# Reading the interface between a minibinder and a Ponticaulis monooxygenase

An arginine projects from one helix of the target, a monooxygenase from Ponticaulis sp., offering a binder a positive charge, hydrogen-bond donors and a long stem to lean against. It shares the site with several leucines, an aspartate and a glutamine-bearing loop.

Target sequence: MDVSRLLLFYQQGLMERKQQMKRLKASVLAAASLLATAPVFAEGVPVTAIVSFPLQAGMTTEQARDLYMTSAPQFQETDGLIRKYYLFDGEAAKGGGVYLWESRSAADALYTDEWKASLAERLGAEPNIQFFQSPVIVDNLTNEISATPATGE

Starting minibinder, 68 residues: SEEEKLMKILIKLLKKELKKRKVPPPSDDTLQFALEQYIEAAEKSGSKDTIEEIVKKAANFLEAFKFV

A model of the two together, with the target as the first chain:
Amino acid sequence: MDVSRLLLFYQQGLMERKQQMKRLKASVLAAASLLATAPVFAEGVPVTAIVSFPLQAGMTTEQARDLYMTSAPQFQETDGLIRKYYLFDGEAAKGGGVYLWESRSAADALYTDEWKASLAERLGAEPNIQFFQSPVIVDNLTNEISATPATGE
Amino acid sequence: SEEEKLMKILIKLLKKELKKRKVPPPSDDTLQFALEQYIEAAEKSGSKDTIEEIVKKAANFLEAFKFV
């Protein structure tokens, strides 16, 4: 067997391994880019919504808790909702909620004109809703600081 | 008392109305609170709301809590 042919065969094998490694690197990079771009484009910056509405005078904390349990299990299954606090001020006769959403679009799916109109009819006034971006979140129960990436992810 | 008997009837009617609306009923204490608010409002305004009207107003208020 000619030495020149052995060298050519060895160099072809090396070239094929380098080509396979380039394809593997490209495939991993493409998969990582697809995963990174898909979740990021769907979510955006987290949003806090602060909702307030009137309640009847004389309501107790126990009665407010009892009423709020009507919807609480559904919010465990609400897409894009990270956390919710139900709010109650018995002296002011006011209720509400603080909602932490993954994105503004997730929040807007709940706070429709129909939702606002229904609450206005049943509670006697349109709910007040304020939206804030929450680019930094501190959670001392989990010991985590979450910050929104600079590229809007 | 007559008032206690009426309240028990109103609570039963309110539970029926909430079931029709597919609203899970809260506790009887909370149902009574909601009914009393609309009874008091009718008394203060001089309104002659029927039992049915009181029950529907209370149910309408309670139904808000499906959405919040």

All structures and binding outcomes here were predicted from modelled interfaces, not measured. Each variant added a mutation to the working design, the best one up to that point, and was compared with it.

## The third helix and the target's Arg122

F61W enlarged the binder's Phe61, which lay against target residues Gln56, Met59 and Leu123. Predicted binding was stronger, and the mutation was kept. Tryptophan held those partners and also reached the target's Leu67, so its broader ring probably covered more nonpolar surface.

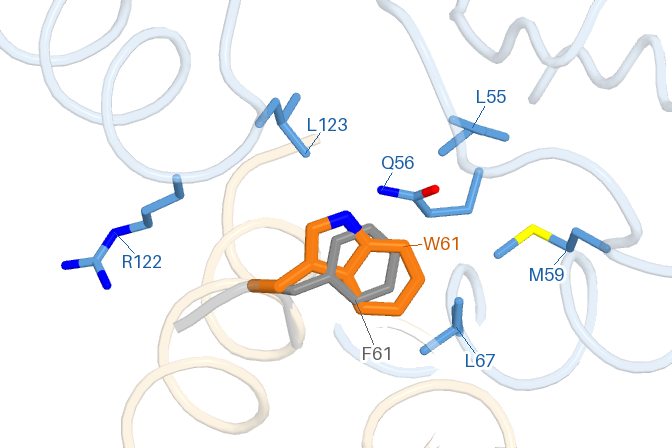
F61W, with the old side chain gray, the new one orange, and target residues including Gln56, Met59, Leu67 and Leu123 blue. Each close-up shows one of several predicted models, with close polar atoms joined by dashes; the text counts only contacts that most of the models share.

A64Y put an aromatic ring in place of the binder's Ala64, whose methyl group touched the target's Arg122 and Leu123. The modelled interface deteriorated sharply. Tyrosine added contacts with target Phe53 and Leu119, but the binder's Asn60 lost its hydrogen bonds to target Glu121 and Arg122. The extra bulk may have disturbed the seating of the helix.

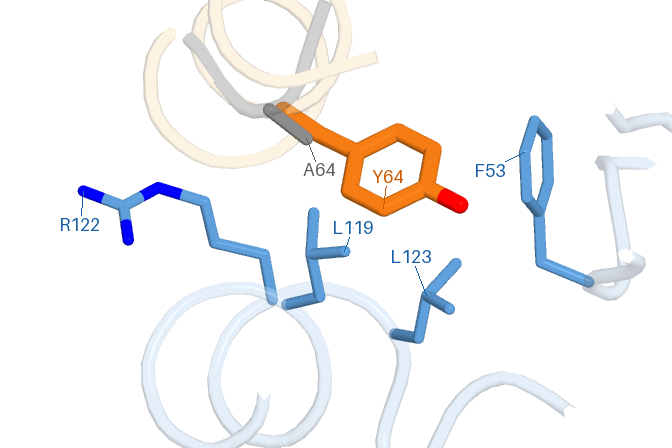
A64Y beside target Phe53, Leu119, Arg122 and Leu123.

E63P replaced the binder's Glu63, which rested on the target's Arg122 and formed a salt bridge with it. This was predicted to impair binding severely. Proline only grazed the arginine, and the likely costs were the lost charge pair and a ring poorly suited to a helix.

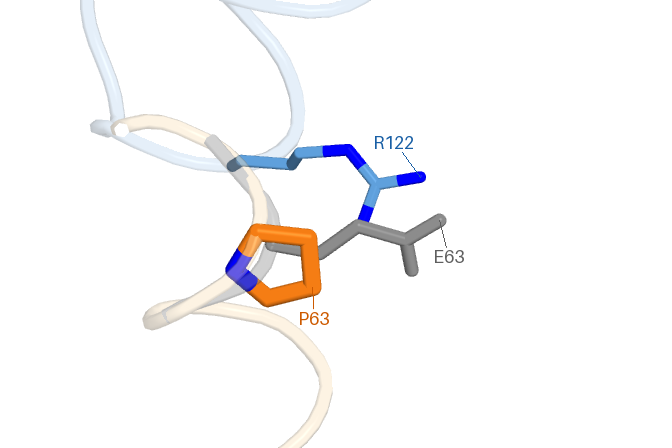
E63P beside target Arg122.

## Along the target's Asp66 and Arg122 helices

P26K changed Pro26, in the loop after the binder's first helix, where it touched the target's Leu67. The calculation favored lysine, which joined Trp61 in the working design. It lay along target Asp66 and hydrogen-bonded to that residue's backbone and to target Thr70, which the binder's Lys66 now touched too. A flexible donor apparently suited this polar patch.

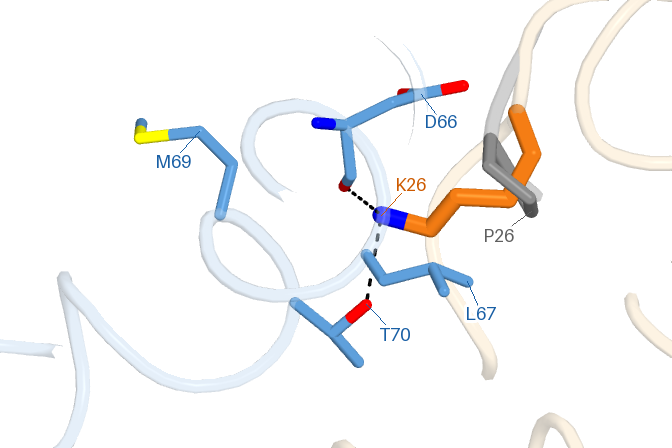
P26K with target Asp66, Leu67, Met69 and Thr70.

A64Q lengthened the binder's Ala64, next to target Arg122 and Leu123. The mutation was expected to reduce affinity, so alanine stayed. Glutamine met the same partners, but the binder's Trp61 lost contact with target Leu123. Together with the tyrosine result, this suggested that larger side chains here unsettle their neighbours.

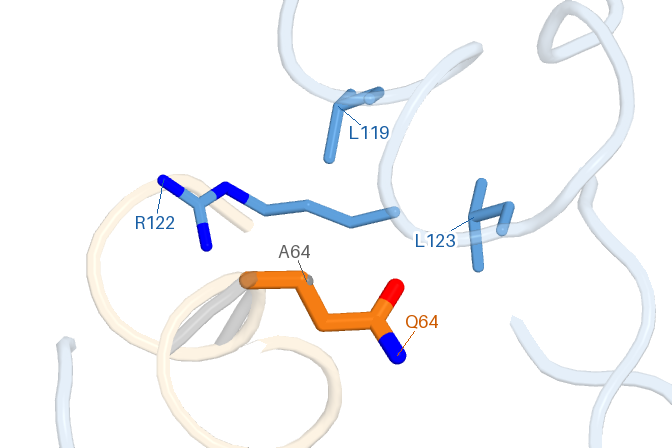
A64Q with target Leu119, Arg122 and Leu123.

T30I altered Thr30 in the binder's second helix, which touched target Asp66 and Leu67 and hydrogen-bonded to the aspartate. Predicted binding was weaker. Isoleucine kept both packing partners and added target Gln63, but could not make the hydrogen bond. The binder's Lys26 and Ser27 also lost contacts with the aspartate, suggesting that the hydroxyl supported a wider polar network.

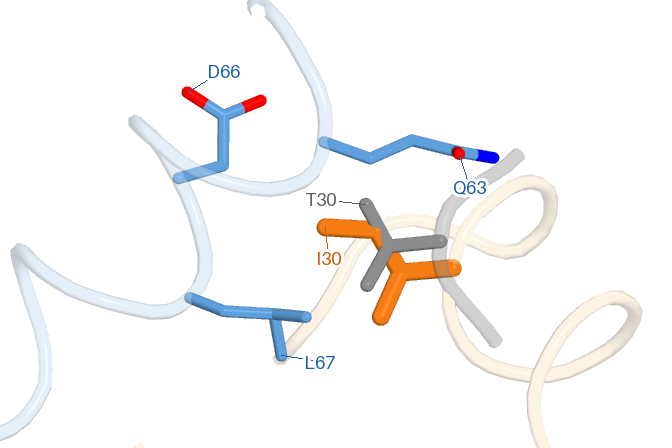
T30I near target Gln63, Asp66 and Leu67.

## The nonpolar patch around the target's Leu67

F65S removed the ring of Phe65, in the binder's third helix. That residue nestled against target Leu55, Leu67 and Tyr68, with its backbone hydrogen-bonded to target Ser71. The calculation strongly disfavored the variant. No reliable bound arrangement emerged, so its contacts could not be read, but serine was presumably too small and polar for this patch.

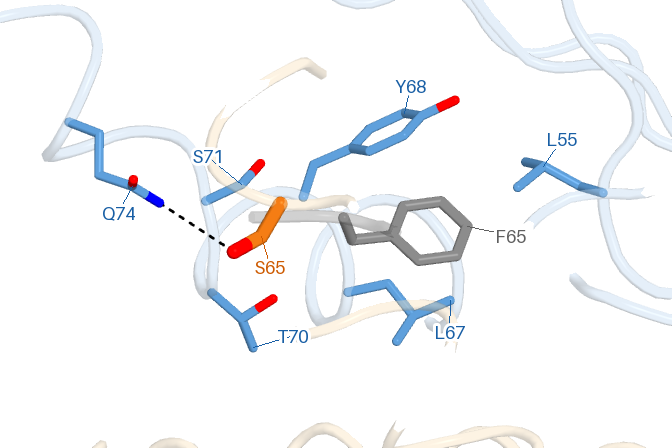
F65S with target residues including Leu55, Leu67, Tyr68 and Ser71.

L62I moved the branch point of the binder's Leu62, which only brushed the target's Leu67. The modelled interface improved, and Ile62 was carried forward with Lys26 and Trp61. Isoleucine settled against that leucine, probably because its shape placed the same nonpolar bulk closer to the target.

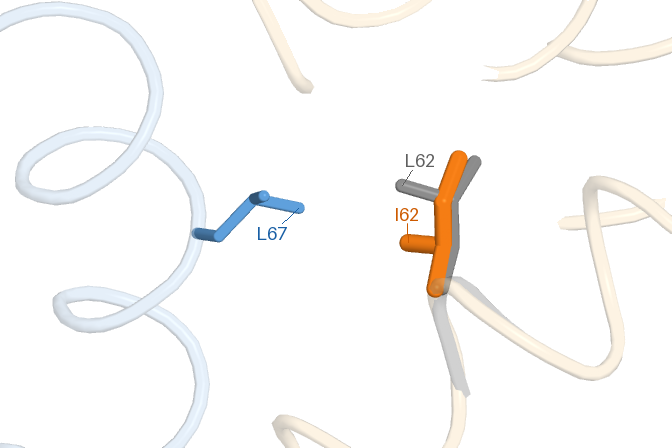
L62I next to target Leu67.

## Between the target's Arg122 and the nonpolar patch

R21Y exchanged Arg21, in the binder's first helix, whose positive charge sat near that of the target's Arg122. Predicted binding hardly changed, and arginine was retained. Tyrosine made no lasting contact with the target, and any repulsion it relieved was probably minor.

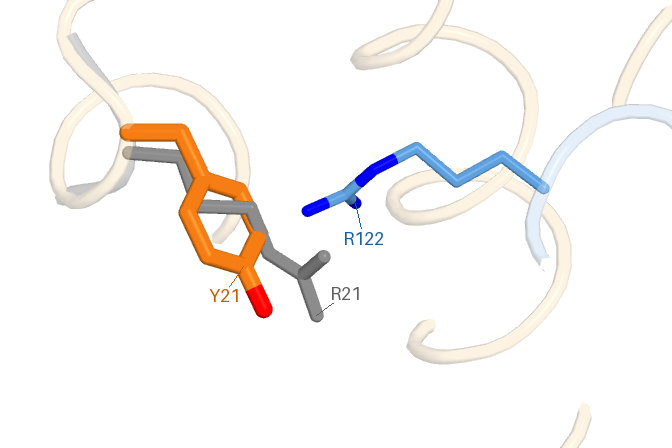
R21Y with target Arg122.

F65E introduced an acid where the binder's Phe65 met target Leu55, Leu67 and Tyr68. It was expected to reduce affinity greatly. As with serine, the binder could not be placed with confidence. Both results pointed to a need for the nonpolar ring, and burying a charge would likely add a further cost.

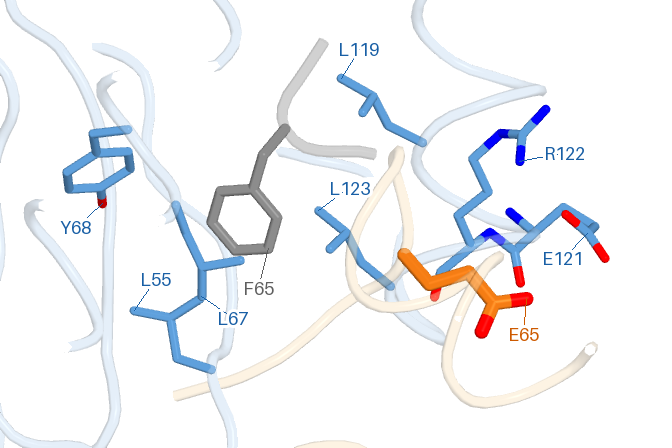
F65E laid onto the earlier design's pose, with target residues including Leu55, Leu67 and Tyr68.

N60T replaced Asn60 in the binder's third helix, which leaned on target Arg122 and hydrogen-bonded to it and to target Glu121. The calculation showed no clear preference, so asparagine remained. Threonine still touched the arginine but made neither bond. Elsewhere the binder's Phe67 reached that arginine and its Arg21 no longer lay close to it, which may have offset the loss.

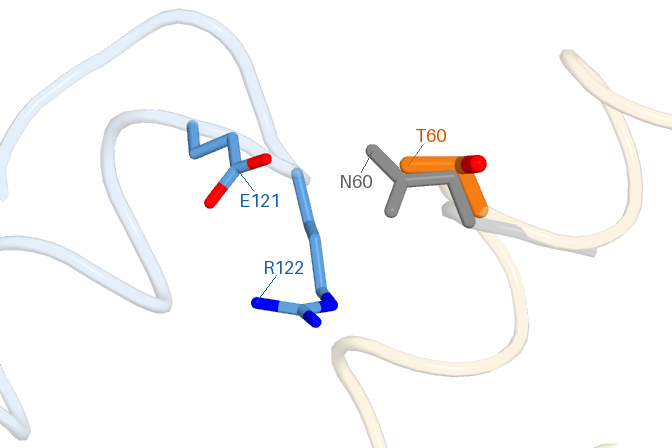
N60T beside target Glu121 and Arg122.

N60H put an imidazole ring at the same binder position, again facing target Glu121 and Arg122. Expected affinity was about the same, and the working design stood. Histidine hydrogen-bonded to and rested against both residues, while the binder's Lys66 lost contact with target Thr70. Since threonine did as well without these bonds, they probably contributed little overall.

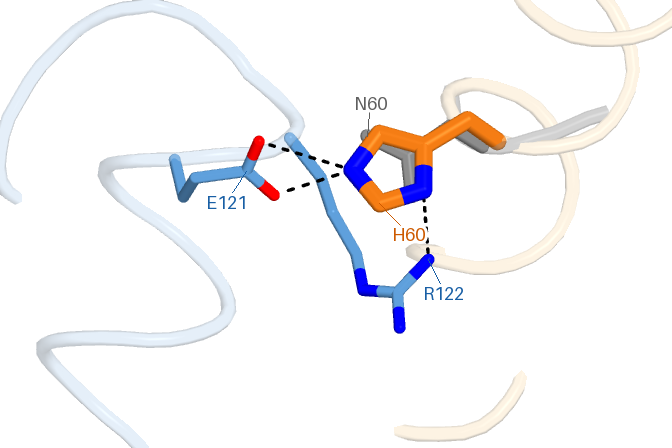
N60H beside target Glu121 and Arg122.

## The target's Gln56 loop and the binder's tail

Q37Y changed Gln37 in the binder's second helix, which touched the target's Gln56. The modelled interface was neither better nor worse, and glutamine stayed. Tyrosine met the same partner and found no other, so its larger surface apparently went unused.

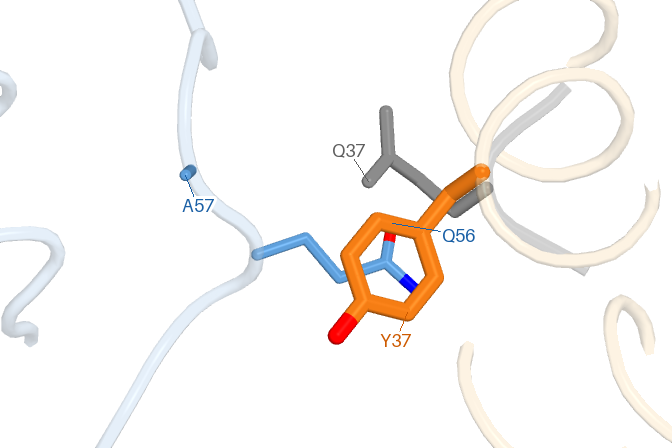
Q37Y near target Gln56 and Ala57.

V68I extended the binder's C-terminal Val68, which sat against target Phe53 and Leu119 while its backbone hydrogen-bonded to target Lys84 and Tyr99. Predicted binding held level, and valine was kept. Isoleucine preserved the packing and the bond to the lysine, but lost the one to the tyrosine. Either branched side chain seemed adequate.

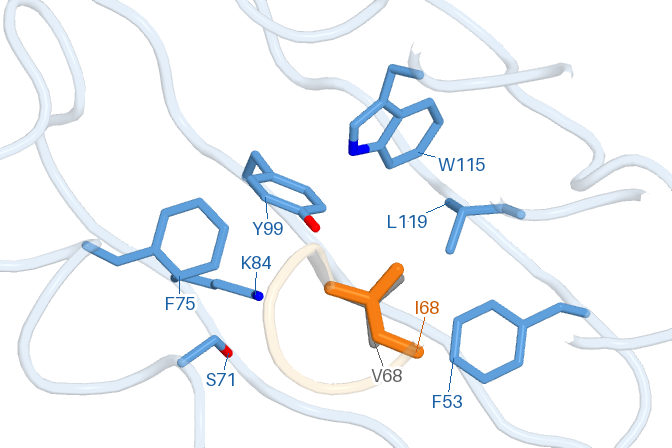
V68I among target residues including Phe53, Lys84, Tyr99 and Leu119.

F33M substituted a flexible chain for Phe33 in the binder's second helix, whose ring covered target Gln56, Gly58, Met59 and Gln63. It had little effect on expected affinity and was not adopted. Methionine reached all but the glycine, which suggested that a ring was not essential.

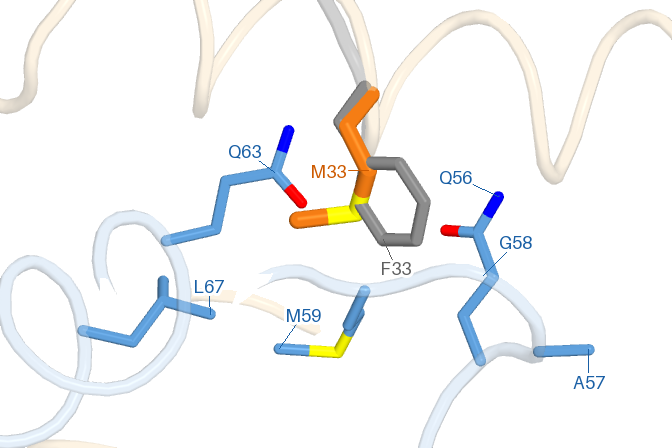
F33M with target residues including Gln56, Gly58, Met59 and Gln63.

F33Y added a hydroxyl to that same binder ring, over the target's loop and Gln63. The calculation rated the two about equally, leaving phenylalanine in place. Tyrosine hydrogen-bonded to the backbone of target Gln56 and Ala57 while lying against Gly58, Met59 and Gln63. The new bonds may merely have replaced bonds to water.

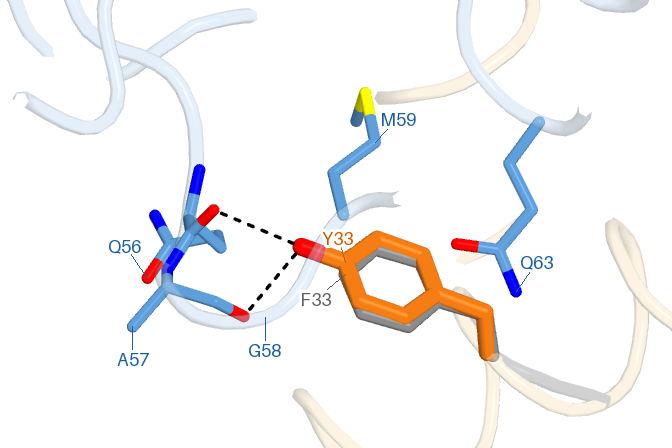
F33Y with target Gln56, Ala57, Gly58, Met59 and Gln63.

## The binder's loop beside the target's Asp66

K26F replaced the binder's Lys26, which lay along target Asp66 and hydrogen-bonded to its backbone and to target Thr70. The mutation was predicted to impair binding and was dropped. Phenylalanine touched target Asp66 and Leu67 but made no hydrogen bonds, and the binder's Ser27 and Thr30 lost theirs to the aspartate. As with T30I, nonpolar contact seemed a poor trade for this network.

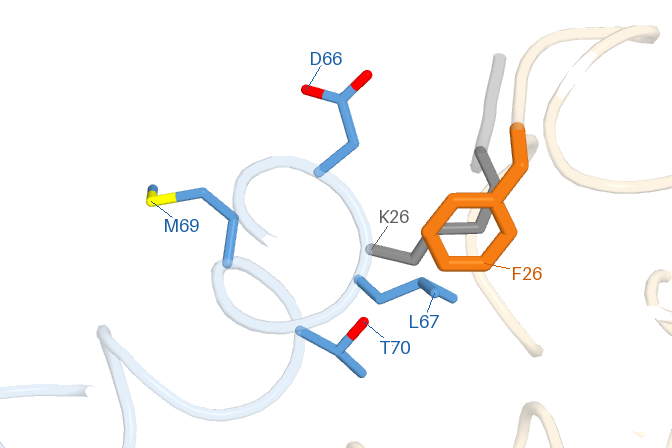
K26F with target Asp66, Leu67, Met69 and Thr70.

## The whole interface

The best design carried P26K+F61W+L62I, and its predicted binding was far stronger than that of the start, with a confidently modelled interface.

Final sequence: SEEEKLMKILIKLLKKELKKRKVPPKSDDTLQFALEQYIEAAEKSGSKDTIEEIVKKAANWIEAFKFV

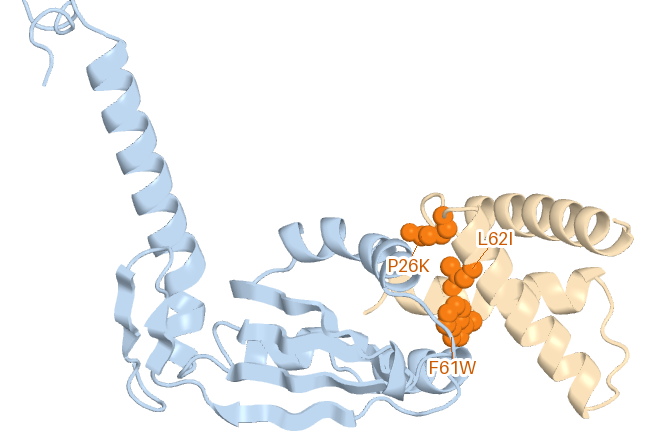
The final complex, with the target pale blue, the binder pale orange and the side chains that differ from the start as orange spheres.

The predictions favored a binder whose third helix presented a nonpolar face to the patch around the target's Leu67: phenylalanine at binder position 65, a broad tryptophan at 61 and a branched isoleucine at 62. Beside the target's Arg122, they preferred a small alanine at binder position 64 and a salt-bridging glutamate at 63, although only proline was tried against the latter. Around the target's Asp66, they favored hydrogen-bond donors, namely the binder's Lys26 and Thr30.

Binder positions 21, 33, 37, 60 and 68 tolerated the substitutions tried without a predicted gain. The changes to avoid, according to the calculation, were small polar or acidic residues at 65, bulk at 64, proline at 63, and nonpolar side chains at 26 or 30.